# Substitutions in a minibinder against an HTH hxlR-type domain-containing protein

The surface covered by the binder on its target, an HTH hxlR-type domain-containing protein, spanned helices, strands and loops. It combined several arginines with threonine, glutamine and nonpolar side chains. All structures and binding outcomes described here were computed predictions, and none was measured experimentally.

Target sequence: MSAADSTPGSGEQQDGCRTREVLDIVGDKWSLLVVRHLSQGPRRFTELKRAIDGISQRMLTVTLRGLERDGILTRTVRNVMPPHVSYELTPMGRTLRQATAPLLEWSIEHLAHIDAARASYDARDRAPH

Starting minibinder, 63 residues: EKPPEEDYGFFEWLQAFWDELLEEDPEFRKIVEDDDYEGYDEYEPTLYRYYLNYKKNGKLILQ

Each round modified the running best and was compared with it. Residues belong to the binder unless identified as the target's.

## 1. F11L/Y37K

F11 in helix 1 and Y37 in helix 3 had no assignable contacts, because the starting design could not be placed reliably on the target. With F11L/Y37K the modelled interface improved, and the variant became the running best. L11 lay against target F45, T46 and Q57, and K37 against target R58. Leucine may have fitted this patch more easily than an aromatic ring, but the effects of the two substitutions were not separated.

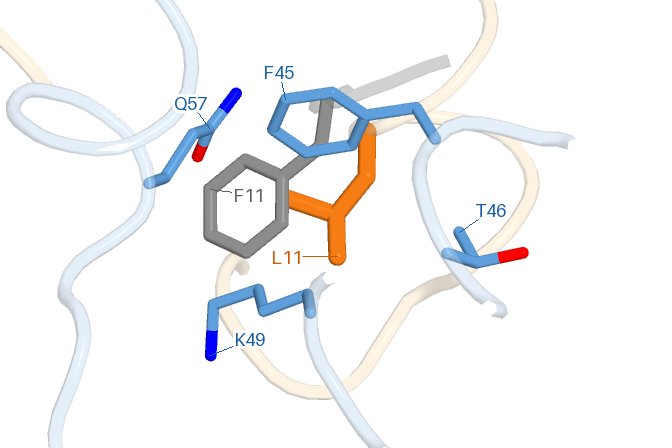
F11L beside target F45, T46, K49 and Q57, with the old side chain gray, the new one orange and target residues blue. Here and below, any dashes link polar atoms that lie close in one sampled model; a bond that most other predictions lack is treated as absent in the text.

## 2. L11T/Y40R

L11T/Y40R replaced the leucine touching target F45, T46 and Q57 and a helix 3 tyrosine resting on target R58. The variant was predicted to bind far worse and had no reliable placement. Threonine probably offered too little nonpolar surface, and arginine may have been repelled by target R58.

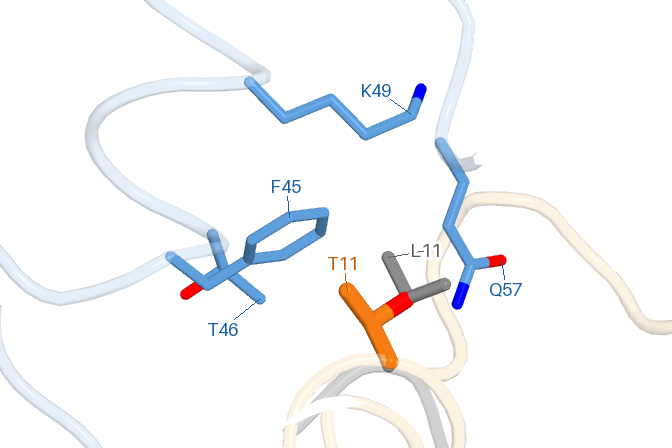
L11T with target F45, T46, K49 and Q57.

## 3. F10L/L11I/E12V

F10L/L11I/E12V altered consecutive helix 1 residues. F10 had no consistent contact, L11 met target F45, T46 and Q57, and E12 formed a salt bridge with target R44 and a hydrogen bond to target T46. The modelled interface deteriorated, leaving the binding mode uncertain. Valine's inability to make those polar bonds was a plausible cause, although the other substitutions may have contributed.

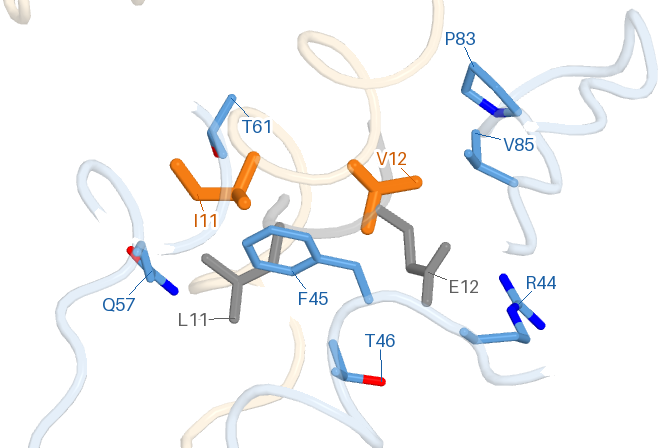
E12V and L11I near target R44, F45, T46 and Q57.

## 4. D19F

D19F put an aromatic ring in place of a helix 1 aspartate that formed salt bridges with target R65 and R75. Predicted binding was worse, and no dependable arrangement emerged. The likely reason was the loss of a negative charge beside these arginines.

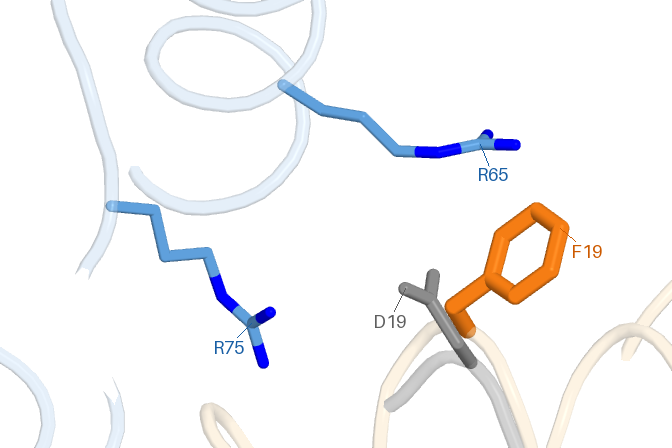
D19F with target R65 and R75.

## 5. W18S/Y54F

W18 in helix 1 rested on target T61, and Y54 in helix 3 on the target loop residue M81. W18S/Y54F was predicted to bind worse, with its position on the target unresolved. Serine removed most of a large packing surface and phenylalanine only a hydroxyl, but either loss could have mattered.

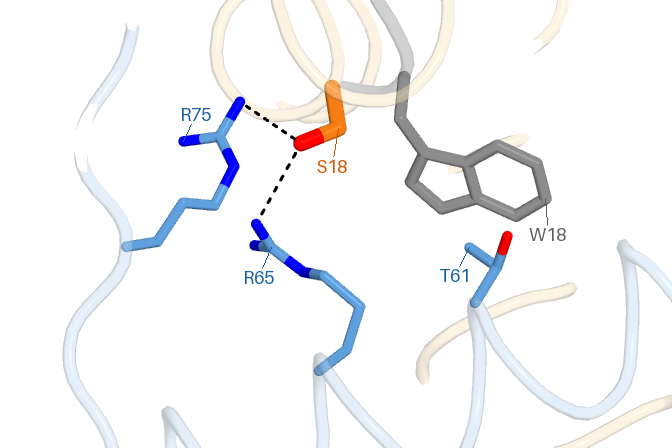
W18S beside target T61, R65 and R75.

## 6. Y8A/E12K

Y8A/E12K trimmed a helix 1 tyrosine touching target T46 and reversed the charge of the glutamate bonded to target R44 and T46. The modelled interface deteriorated sharply, and contacts could no longer be assigned. Repulsion between K12 and target R44 may have compounded the loss of tyrosine packing.

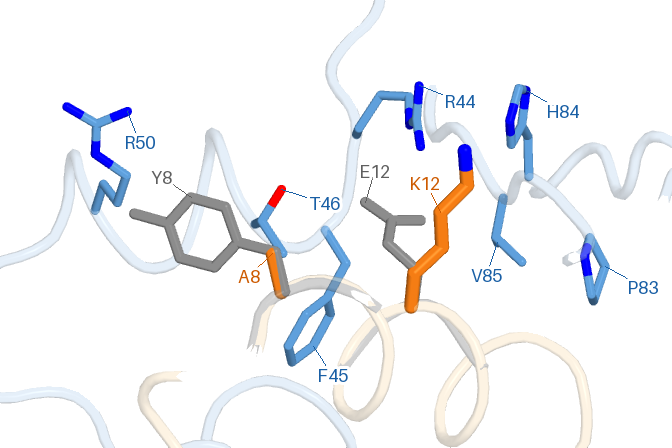
E12K and Y8A near target R44, T46, R50 and H84.

## 7. F10Q/L14S

F10Q/L14S made two helix 1 positions polar: F10 had no regular partner, while L14 leaned on target Q57. Much worse binding was predicted, without a trustworthy placement. Removing these nonpolar side chains may have weakened the interface, the binder's own core, or both.

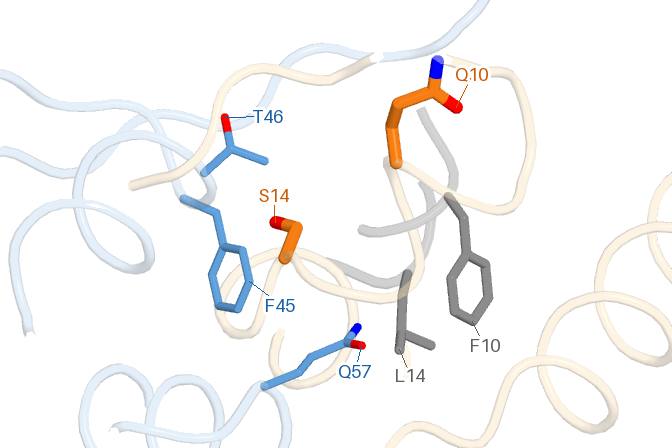
L14S and F10Q with target F45, T46 and Q57.

## 8. D19R

D19R exchanged the aspartate paired with target R65 and R75 for arginine. This variant was predicted to bind far worse and lacked a defined binding mode. Charge repulsion was the likely cause, which together with D19F suggested a preference for an acid here.

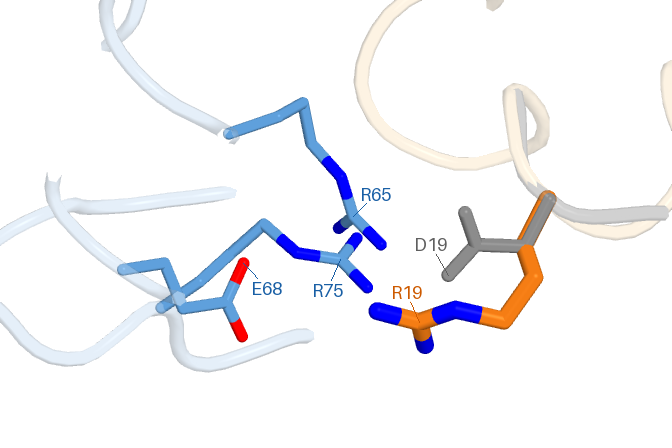
D19R beside target R65, E68 and R75.

## 9. E12Y

E12Y changed only the glutamate that engaged target R44 and T46. The modelled interface deteriorated severely, and the binder's position became uncertain. Tyrosine can form hydrogen bonds but is bulky and uncharged, so the result pointed to a need for the carboxylate, consistent with rounds 3 and 6.

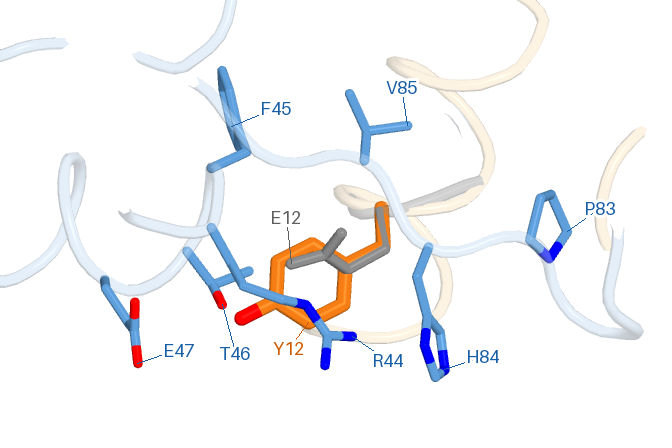
E12Y among target R44, T46, H84 and V85.

## 10. D35E/K37W

D35E/K37W affected two partners of target R58: the loop residue D35 formed a salt bridge with it, and K37 lay alongside it. Predicted binding was far worse, with no reliable complex. Because D35E kept the charge, its extra length or the bulk of tryptophan may have been responsible.

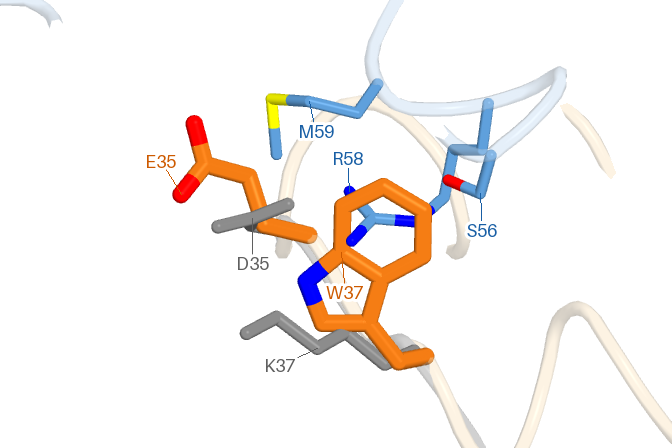
K37W and D35E with target S56, R58 and M59.

## 11. W18F

W18F placed a smaller aromatic ring where tryptophan touched target T61, still in the round 1 design. The modelled interface improved, giving a new running best. F18 contacted both T61 and R65 of the target. Elsewhere, E5 and Y40 gained packing against target Q57, and E5 also hydrogen-bonded to its backbone. The smaller ring may have let the binder settle closer while preserving nonpolar contact.

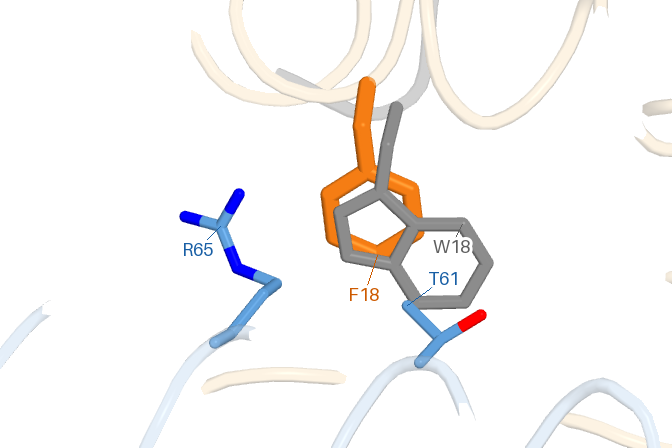
W18F beside target T61 and R65.

## 12. Y8D/E23A/Y43H

Y8 lay against target T46 and R50, whereas E23 in helix 1 and Y43 in helix 3 had no persistent contacts. Y8D/E23A/Y43H was predicted to bind better, and all three substitutions were carried forward. D8 still touched target T46 and formed a salt bridge with target R50. A23 and H43 remained unengaged, and E5 lost its contacts with target Q57. The new charge pair was a plausible explanation, but Y8D was not tested alone.

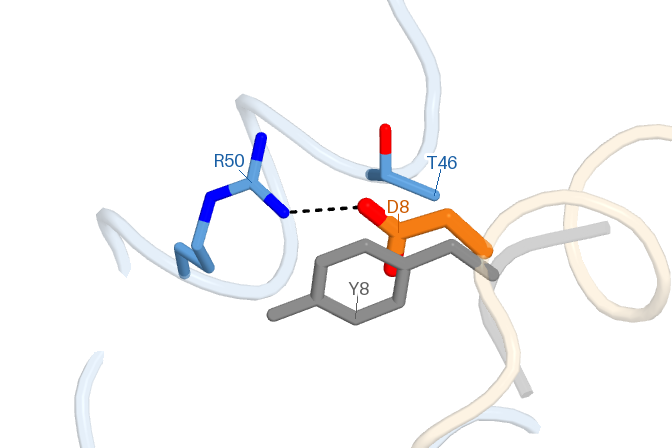
Y8D with target T46 and R50.

## 13. K55L

K55L replaced a helix 3 lysine that made no sustained contact with the target. Predicted binding improved, and the substitution joined the running best. L55 rested on target P82, probably extending the nonpolar contact with that loop, since a proline ring suits leucine better than a charged side chain.

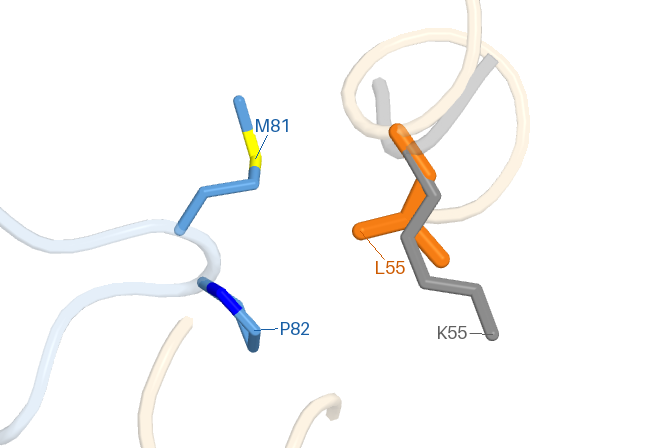
K55L beside target M81 and P82.

## 14. W13F/L22W

In helix 1, W13 sat against target P83 and L22 grazed target R65. With W13F/L22W the modelled interface deteriorated greatly. F13 only brushed target P83, and W22 found no stable partner. E12 lost packing with target R44 and H84, as did Y40 with target Q57, although Q15 gained a hydrogen bond to target Y87 and L55 reached target M81. Poorer coverage of the proline or added bulk at position 22 may have shifted the binder.

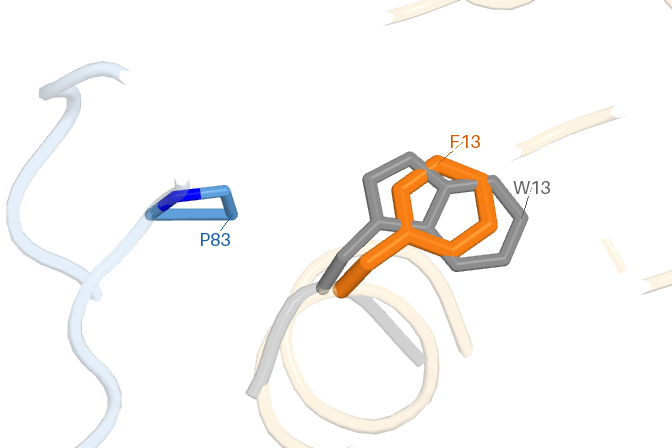
W13F with target P83.

## 15. F18Q

F18Q substituted a polar amide for the ring contacting target T61 and R65. The variant was predicted to bind much worse and could not be placed with confidence. Along with rounds 5 and 11, this suggested that the position favored a moderately sized aromatic side chain.

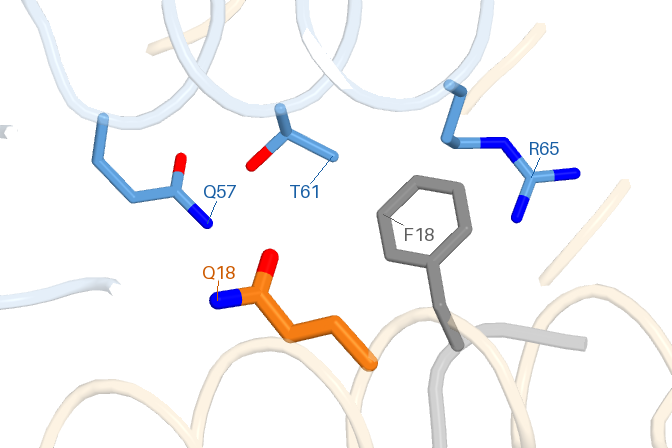
F18Q near target Q57, T61 and R65.

## 16. L14M

L14M exchanged the leucine against target Q57 for an unbranched nonpolar residue. A large deterioration of the modelled interface followed. M14 scarcely reached target Q57, Y40 lost its packing there, and E12 lost that with target H84, while L55 gained contact with target M81. Leucine's branched shape therefore appeared to matter in addition to its hydrophobicity.

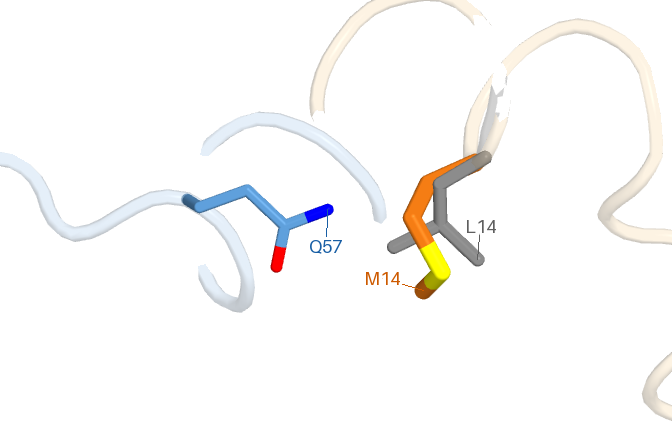
L14M beside target Q57.

## 17. E5D/A16N/Y54D

The loop residue E5 skimmed target K49, A16 in helix 1 fitted against target V77 and P83, and Y54 covered target M81 and P83. E5D/A16N/Y54D was predicted to bind far worse, and its contacts were unresolved. Asparagine may have crowded a tight nonpolar site, and D54 was probably a poor match for methionine and proline, but the individual effects were unknown.

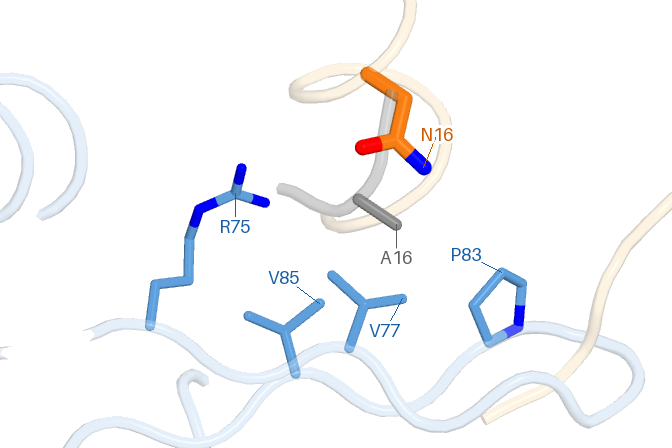
A16N among target R75, V77, P83 and V85.

## 18. L11F/Q15E

L11F/Q15E changed the leucine on target F45, T46 and Q57 and a helix 1 glutamine that touched target F45, T61 and V85 and hydrogen-bonded to that threonine. The modelled interface deteriorated sharply. F11 met target K49 and Q57 but no longer target F45 or T46. E15 added a salt bridge with target R75 and a hydrogen bond to target Y87. Meanwhile E12 lost packing with target R44 and its hydrogen bond to target T46, and Y40 lost its hydrogen bond to target Q57. The larger ring may have displaced helix 1, though a cost from Q15E could not be excluded.

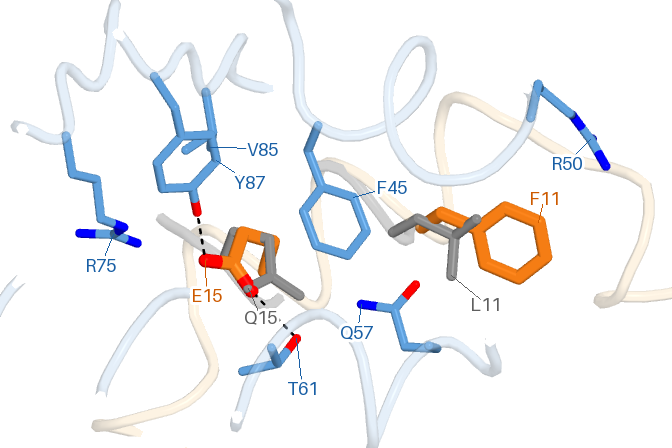
Q15E and L11F with target F45, Q57, T61, R75 and Y87.

## The best design

The round 13 design was the best overall and was predicted to bind far better than the start, with a confidently modelled interface. It carried Y8D/F11L/W18F/E23A/Y37K/Y43H/K55L.

Final sequence: EKPPEEDDGFLEWLQAFFDELLAEDPEFRKIVEDDDKEGYDEHEPTLYRYYLNYLKNGKLILQ

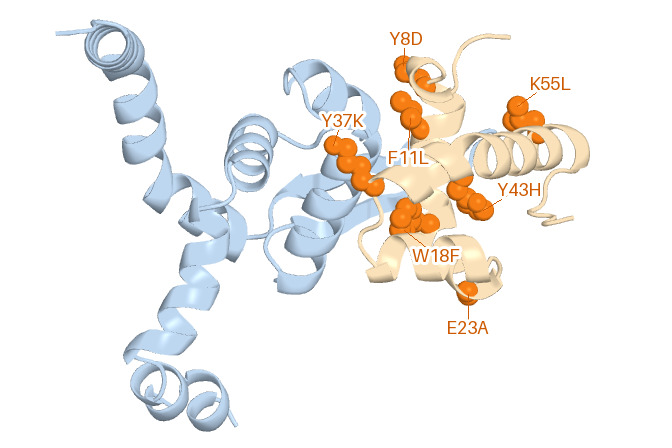
The final complex, with the target pale blue, the binder pale orange and side chains differing from the start as orange spheres.

## What the target wants from a binder

The predictions favored an interface carried mainly by helix 1, with acids facing the target's arginines. D8, E12 and D19 paired with target R50, R44 and R65, respectively, and the loop residue D35 with target R58. Single substitutions supported E12 and D19 most directly.

Between these charges, the predictions favored closely fitting side chains: L11 on target F45, T46 and Q57, branched L14 on target Q57, small A16 by target V77 and P83, and aromatic F18 on target T61 and R65. Q15 hydrogen-bonded to target T61. Large nonpolar or aromatic residues (W13, Y51, Y54 and L55) covered the target's M81–P83 loop, while K37 and Y40 lay against target R58.

The predictions argued against removing or reversing the charge at binder positions 12 and 19, a polar residue at 18, and even the conservative change to methionine at 14. Combined substitutions also cautioned, less directly, against replacing L11, shrinking W13, or adding polarity at 16 and 54.